# Shaping a minibinder against a Bdellovibrio DUF4423 protein

The target is a DUF4423 domain-containing protein from Bdellovibrio, and the sequence shown may be just one domain of it.

Target sequence: MGDFVSNQFGALLKNKLEEIQKKNPRFSFRSLAKKVGISPGCLNELMHGKRPLSEFYANKIVLGLELGAEERNEVYSLISTRSRKFAAQKTLAEKELELIASWEHFAILNLIRMKTFKPEPEWIAERLALPLEKVQQSLELLLDLGFIKRKGNSIARSVASLATTTDIPSEALVQAHVSDMHKAIEVLKRTPIDRRDYSAITMAINPHKMEEAKNLIKKFRRKFSMLVEEGDMTEVYNLNIQFFPLTVTESEKPL

The site is a broad surface of helices, loops and short strands, mixing hydrophobic patches with many lysines and arginines. Facing it is a 94-residue minibinder.

Starting binder sequence: SDDDDDYKNKYLVIVVYEKDVDEERVEDVKYKIEEFEEKEKVNIVLYPVKVESFDNFDAEDFAERIANLYRGEFKKKILITMRKDSVEVSDLDE

Predicted structure:
């Protein structure tokens, strides 16, 4: 029994090229690259084992050469183990992007980080002041998408392997900001001052400083979170920061 | 115990690319991430995202939202943005 050659895929490609050349002696390696839609440099690396076969390139080979089932299975069997890991990642459907649009899901995921967490939906609903049905729906969504998993009689966070479609609506991000701000209004009205911090500054600014200002806010948020996550986490808080214009330009004026 | 600690040194890598980016370039980025994972012995969760255009999509805001779903899960969180002729790498923890 011989050892596997380190470039089994390269041998397969070479054989296919030779088969095509028997019917068309002028068919070149560059013609093969064009036929499968892979750059000649990359195809050369694949053929000589300088680059592992990924699912992306396997799909191009299978489709471009119109391979039958047996050859198709042979090509897919040669995909590297590491490339298989990333290829198995799931695509987010548009509906699942609604997960990022609502504060409840983030709040539940952070409740699970607390030592005092109890997995009962009734406890979660009481702690977040949410209807039980909303908590149950959120838990079901988080389980279905792989953001949480059952762990004995409890719930643990899990890492979903996600990739999304070609068109993520910017409206999902807008809705997320609206959801957070609505919650902030509700909390302002009902929460004692010593349990919250709401402040604002109105400023005339130099707009050329915008990038520096965004970076400063980003660094502040990270430093702040490191401070407040030290020690035992026993509450879930949201920190919202909005820096926005009050003056308008001609393009922003209503007609 | 449920201590599958092979996720120690877990990194989140979010790759956002415009639709006009050559798909081979995206594959090259994935390959470099695979090489980094093997070389550095880290466990990478890769999140590739295709968008129409960065003109209408705030990639940093999206990446921060995805990272926030995983609050406390990753040692390092990275955003890679790909345009037709450029690639930018940002550390979301910086």

All structures and outcomes here come from computational prediction, not from measurement. Each design mutates the best design so far and is compared with it.

## Strand 2 and its neighbors

What does V49S do to strand 2, where the binder's Val49 packs against target Thr164 and Ile168? The mutation is predicted to be beneficial and is carried forward. Serine only grazes target Thr164, Thr165 and Ile168, so the gain is not obviously from packing. A branched, nonpolar valine may simply fit poorly beside this partly polar loop.

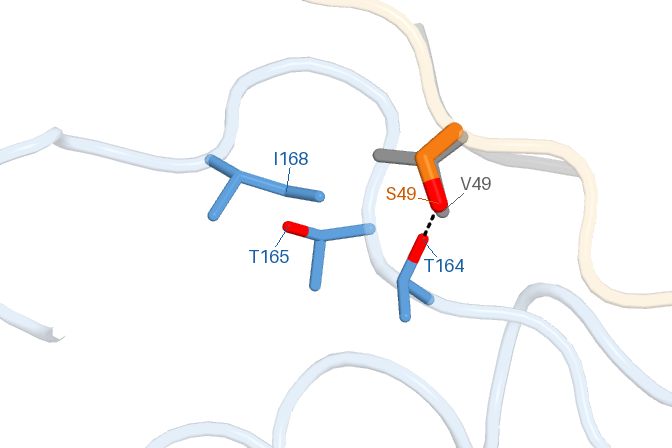
V49S beside target Thr164, Thr165 and Ile168, with the old side chain in gray, the new one in orange and target residues in blue. Dashes in these pictures mark polar contacts in a single prediction; the text counts only contacts that most of the models share.

How does E34K fare in helix 2, where the binder's Glu34 lies against target Arg82 and Phe86? The charge reversal is predicted to be neutral and is not kept. Lysine hardly reaches Arg82 and leaves Phe86, suggesting that this packing contributes little.

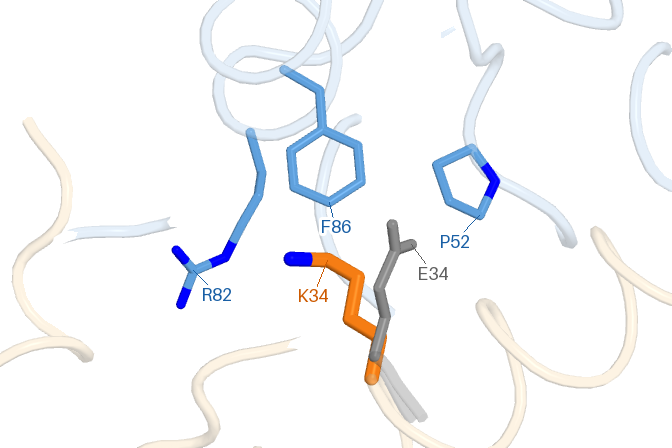
E34K with target Pro52, Arg82 and Phe86.

What follows from S1P+L46Y, given that binder Ser1 has no lasting target contact and Leu46 rests on target Phe86? Predicted binding is about the same, and neither mutation stays. Pro1 also makes no lasting contact. Tyr46 keeps the Phe86 packing and hydrogen-bonds to target Gln89 through its backbone, which needs no particular side chain.

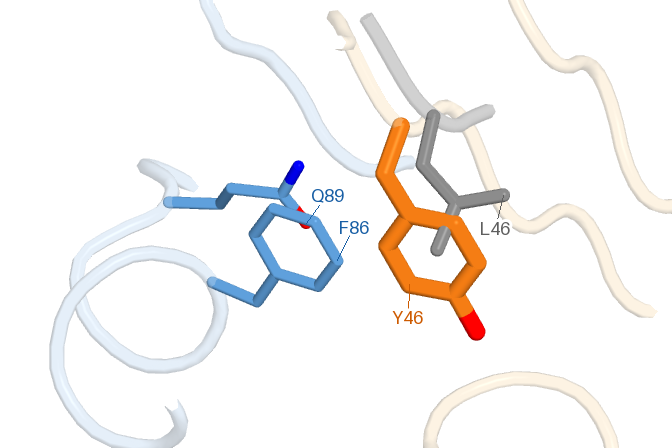
L46Y with target Phe86 and Gln89.

And L46Y+F62V, which replaces both that leucine and a helix 3 phenylalanine lying on target Ile100, Ile168 and Leu173? This pair is predicted to be neutral and is set aside. Binder Tyr46 packs on target Phe86 and Ala163, while Val62 just brushes Leu173. Either the large ring at 62 is dispensable, or new packing around Phe86 offsets its loss.

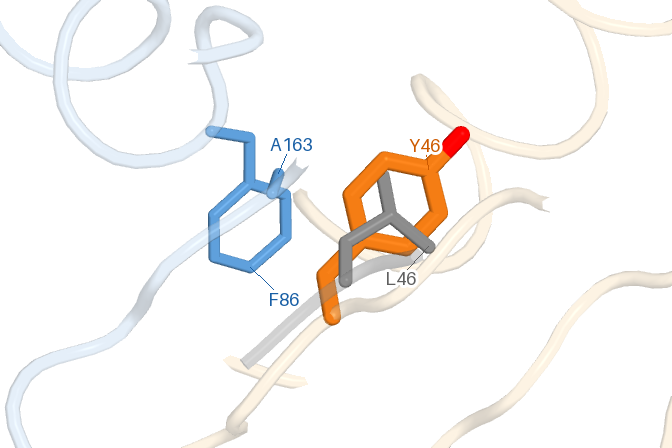
L46Y with target Phe86 and Ala163.

What happens with S49Y+E73L, where binder Ser49 skims the target's 164–168 loop and Glu73 forms a salt bridge with target Arg157? The pair is predicted to strengthen binding, and both mutations are carried forward. Tyr49 packs on target Ile168, and Leu73 lies against Arg157 without the salt bridge. Tyrosine offers both a ring and a polar tip, while leucine can cover arginine's nonpolar stem. Either could account for the gain.

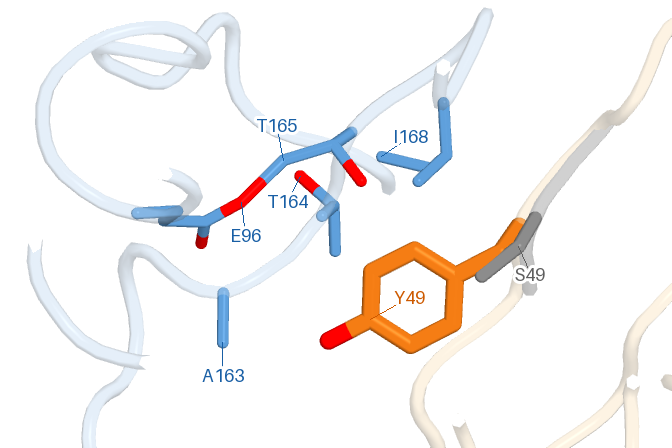
S49Y with target Glu96, Ala163, Thr164, Thr165 and Ile168.

## Helix 3 and the polar contacts

Does E27V+E64Y change the picture? Binder Glu27 hydrogen-bonds to target Ser54 and packs on Phe56 and Tyr57, while Glu64 pairs with target Arg221 and Arg222. The prediction is neutral, so the best design so far stands. Val27 keeps the aromatic contacts, and Tyr64 lies along target Lys218 and Arg221. Packing may be making up for the lost polar bonds.

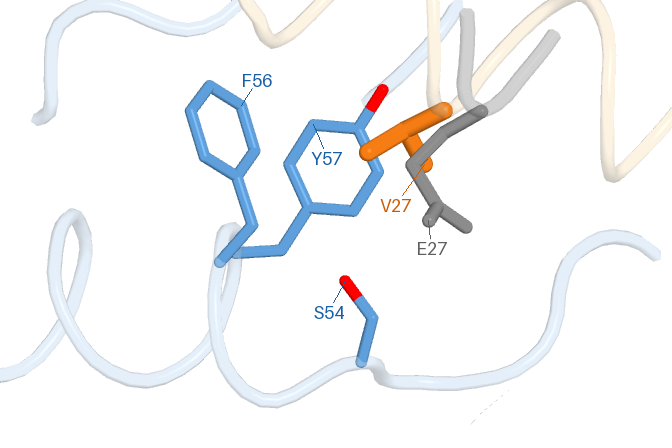
E27V with target Ser54, Phe56 and Tyr57.

What about N68S, at a binder asparagine that leans on target Phe106? It is predicted to make no real difference and is not adopted here. Serine still reaches Phe106, so a small side chain seems sufficient.

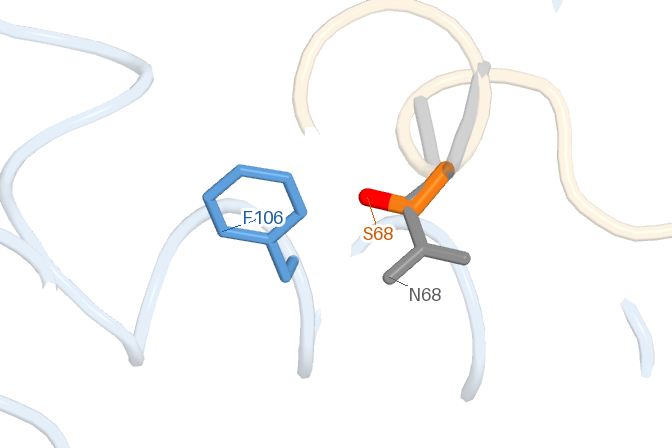
N68S with target Phe106.

How does E64D affect the binder glutamate that bridges to target Arg221 and Arg222? Computed binding is essentially unchanged, and glutamate stays. Aspartate makes the same salt bridges, probably because the flexible arginines can adjust to a shorter partner.

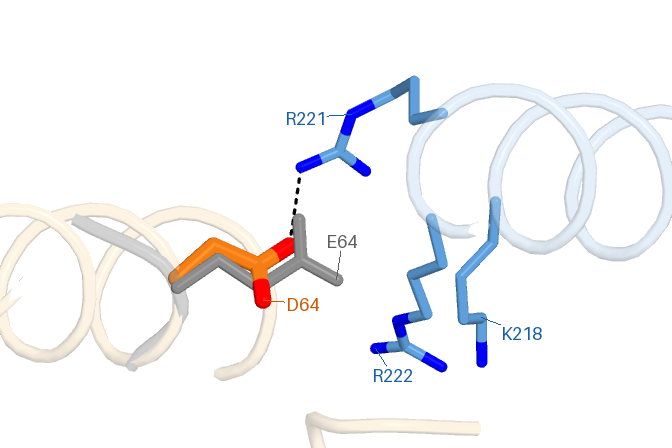
E64D with target Lys218, Arg221 and Arg222.

What comes of K19R+D61L+N68S? On the binder, Lys19 has no settled partner, Asp61 hydrogen-bonds to target His177, and Asn68 touches target Phe106. The combination is predicted to be beneficial and becomes the best design so far.

Arg19 forms a salt bridge with target Asp167, Leu61 trades the hydrogen bond for light contact with target Leu173 and Arg221, and Ser68 stays on Phe106. Elsewhere, binder Asp3 and Asp4 engage target Lys151 and Arg157. Since N68S alone was predicted to be neutral, the gain probably involves the new charge pair at 19, the less polar residue at 61, or both.

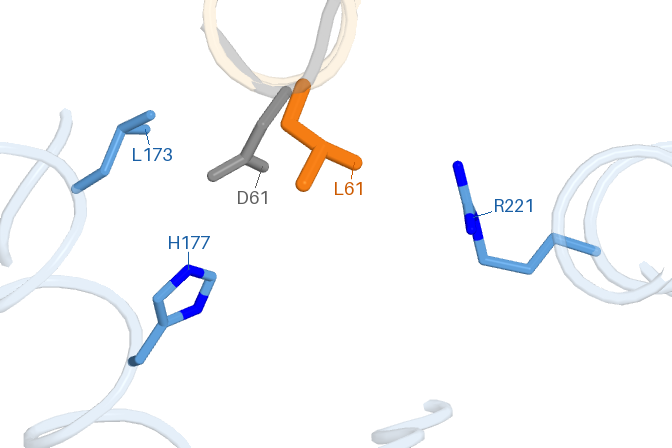
D61L with target Leu173, His177 and Arg221.

## Strand 2 and the binder's N-terminal region

What does P48W do where the binder's proline only grazes target Thr164? It is predicted to be neutral and is left out. Tryptophan packs on target Phe86 and Thr164 and, having the backbone NH that proline lacks, can pair with Thr164's backbone. The contacts do not explain why this brings no gain.

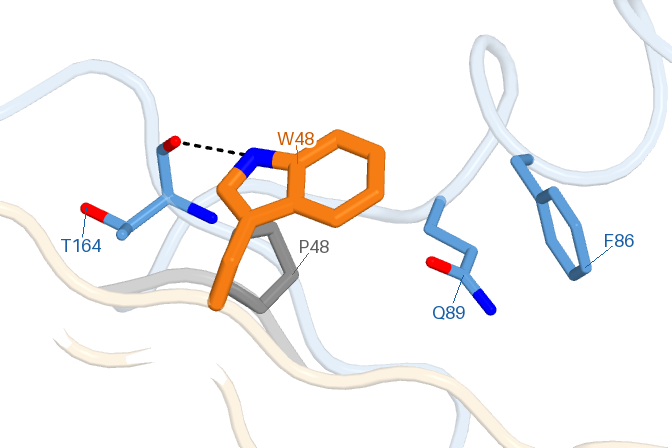
P48W with target Phe86, Gln89 and Thr164.

How does Y49V+S68Q+I80V fare? In the best design so far, binder Tyr49 packs on target Ile168 and Glu96 and also hydrogen-bonds to the latter. Ser68 touches target Phe106, and Ile80 makes no lasting target contact. The trio is predicted to weaken binding and is discarded.

Val49 keeps Ile168 but loses Glu96, which binder Tyr47 picks up. Gln68 still meets Phe106, and Val80 stays out of contact. Valine is a plausible culprit, since serine earlier outperformed it at 49, but the other mutations could contribute.

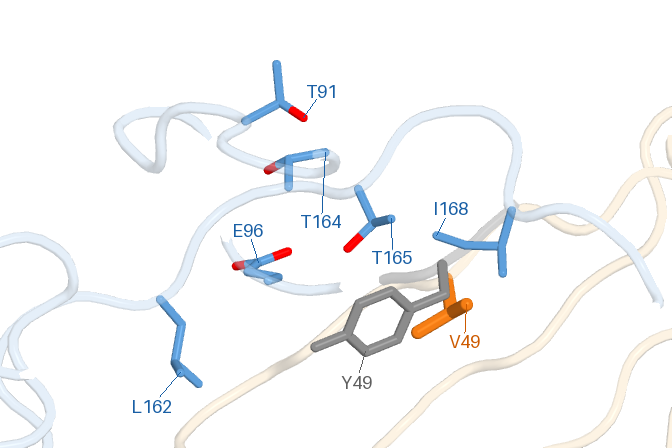
Y49V with target Thr91, Glu96, Leu162, Thr164, Thr165 and Ile168.

What is the effect of D5L+P48V, when binder Asp5 has no regular partner and Pro48 skims target Thr164? Predicted binding holds level, and neither mutation is kept. Leu5 brushes target Arg157, while Val48 packs on target Thr165 and pairs with the backbone of Thr166. The salt bridges of binder Asp4 and Arg19 disappear, so gains and losses may cancel.

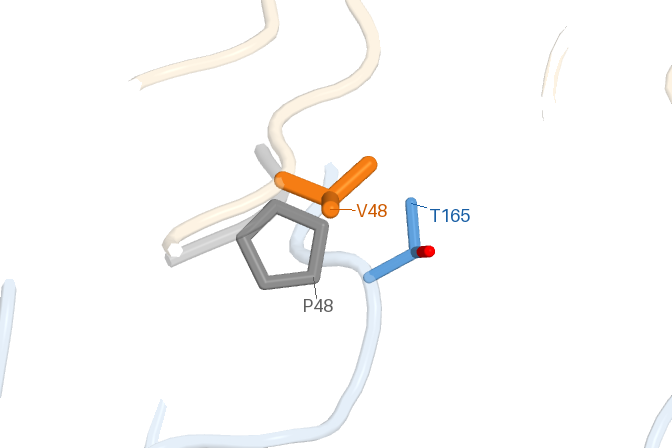
P48V with target Thr165.

What about K10R+E64D, changing a binder lysine with no lasting target contact and the glutamate paired with target Arg221 and Arg222? Together they are predicted to be deleterious, and both are dropped. Arg10 grazes target Val159 and Asp64 keeps its salt bridges, but binder Asp3 and Asp4 lose contacts with target Lys151 and Arg157. E64D alone was predicted to be neutral in an earlier design, which hints that Arg10 unsettles this region without proving it.

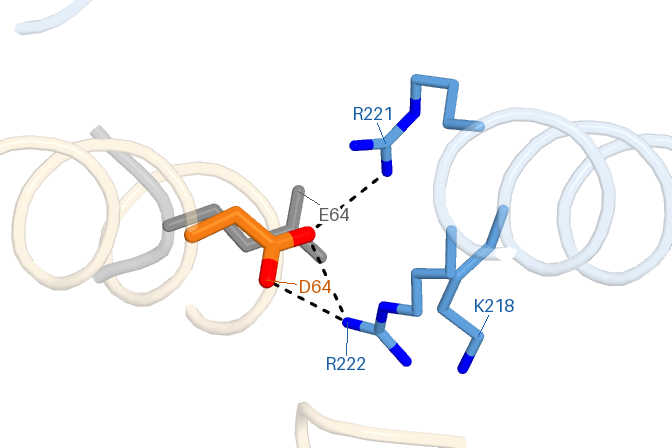
E64D with target Lys218, Arg221 and Arg222.

## The periphery and the hydrophobic patch

Does V87I matter, at a strand 4 position of the binder that makes no steady target contact? The predicted effect is neutral, so valine remains. Isoleucine does not reach the target either. Hydrogen bonds from binder Tyr49 to target Glu96 and from binder Arg71 to target Ser225 drop out, suggesting that neither is essential.

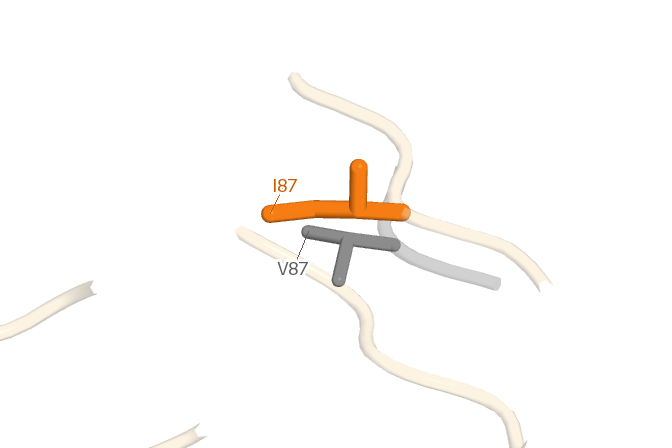
V87I, with no target residue near enough to draw.

How does D3S affect the design, given that binder Asp3 packs and forms a salt bridge with target Lys151? It is predicted to be neutral and is not retained. Serine loses that contact, and the pairing of binder Arg19 with target Asp167 also lapses. Such charge pairs may add little individually, as is common where water competes for them.

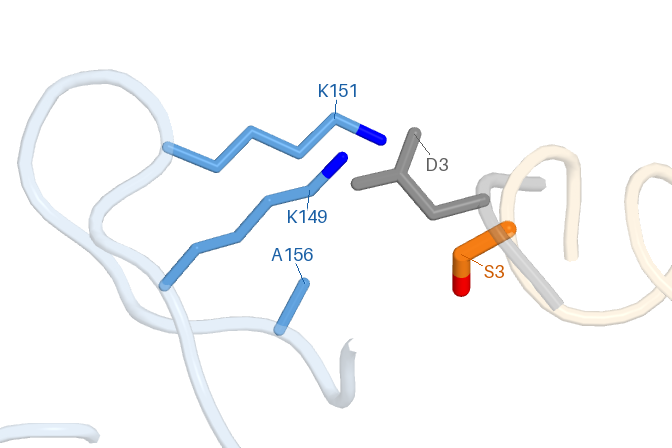
D3S with target Lys149, Lys151 and Ala156.

What results from F62K+E94R, where binder Phe62 covers target Ile100, Ile168 and Leu173, and the backbone of Glu94 hydrogen-bonds to target Arg222? The modelled binding is weaker, and the pair is rejected. Lys62 forms a salt bridge with target Asp167, hydrogen-bonds to the Ile168 backbone and still packs on Ile168 and Leu173, but leaves Ile100. Arg94 merely brushes Arg222.

Valine was tolerated at 62 alongside L46Y, so lost bulk seems an incomplete explanation. The cost may come from putting a charge on a hydrophobic patch, from placing one arginine near another, or from both.

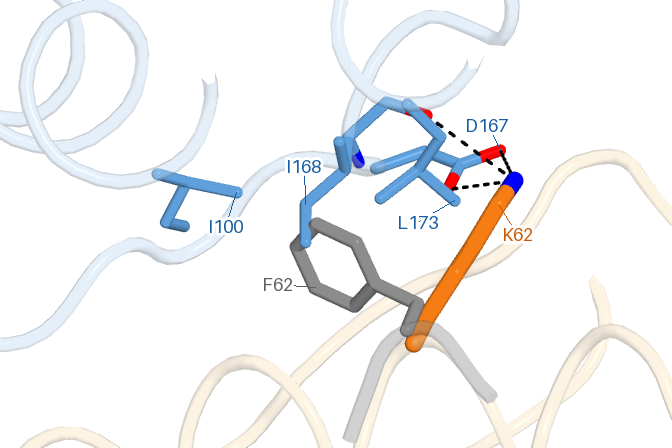
F62K with target Ile100, Asp167, Ile168 and Leu173.

## What this target wants from a binder

The best design overall carries K19R+V49Y+D61L+N68S+E73L relative to the start. It is predicted to bind far better, and its interface is modelled with confidence.

Final binder sequence: SDDDDDYKNKYLVIVVYERDVDEERVEDVKYKIEEFEEKEKVNIVLYPYKVESFDNFDAELFAERIASLYRGLFKKKILITMRKDSVEVSDLDE

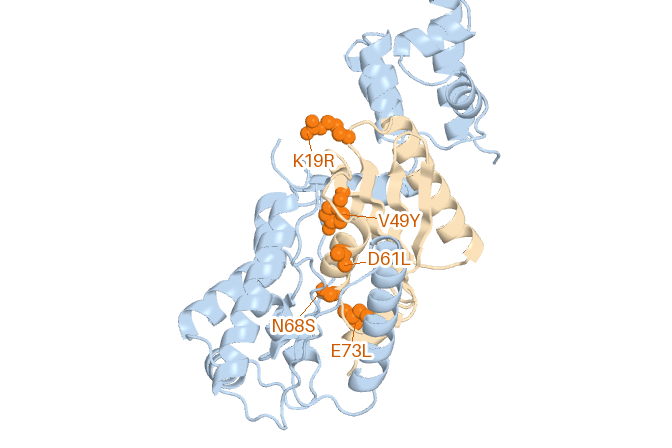
The whole final complex, with the target in pale blue, the binder in pale orange and side chains that differ from the start as orange spheres.

The predictions favor a nonpolar center. Binder Phe57, Phe62 and Ile66 cover the patch around target Ile100 and Ile168, and binder Leu69 meets target Leu99, Phe106, Leu109 and Phe147. Binder Tyr70 and Phe74 lie on target Val159, and Ile33 and Leu46 on target Phe86. Most of these positions were not varied, so their importance is inferred from the structures.

At binder position 49, the predictions favor serine over valine, and tyrosine in company with Leu73. They also favor Arg19 near target Asp167, Leu61 and a small residue at 68, as a set. Around the center, binder acids at 28, 37, 38, 60 and 64 complement the target's lysines and arginines, although several individual charge pairs appear replaceable.

The predictions argue against valine at 49 and, less certainly because these mutations were not isolated, against added positive charge at 62 or 94 and arginine at 10. Larger rings at 46 or 48 bring no predicted benefit, so extra contact alone is a poor guide.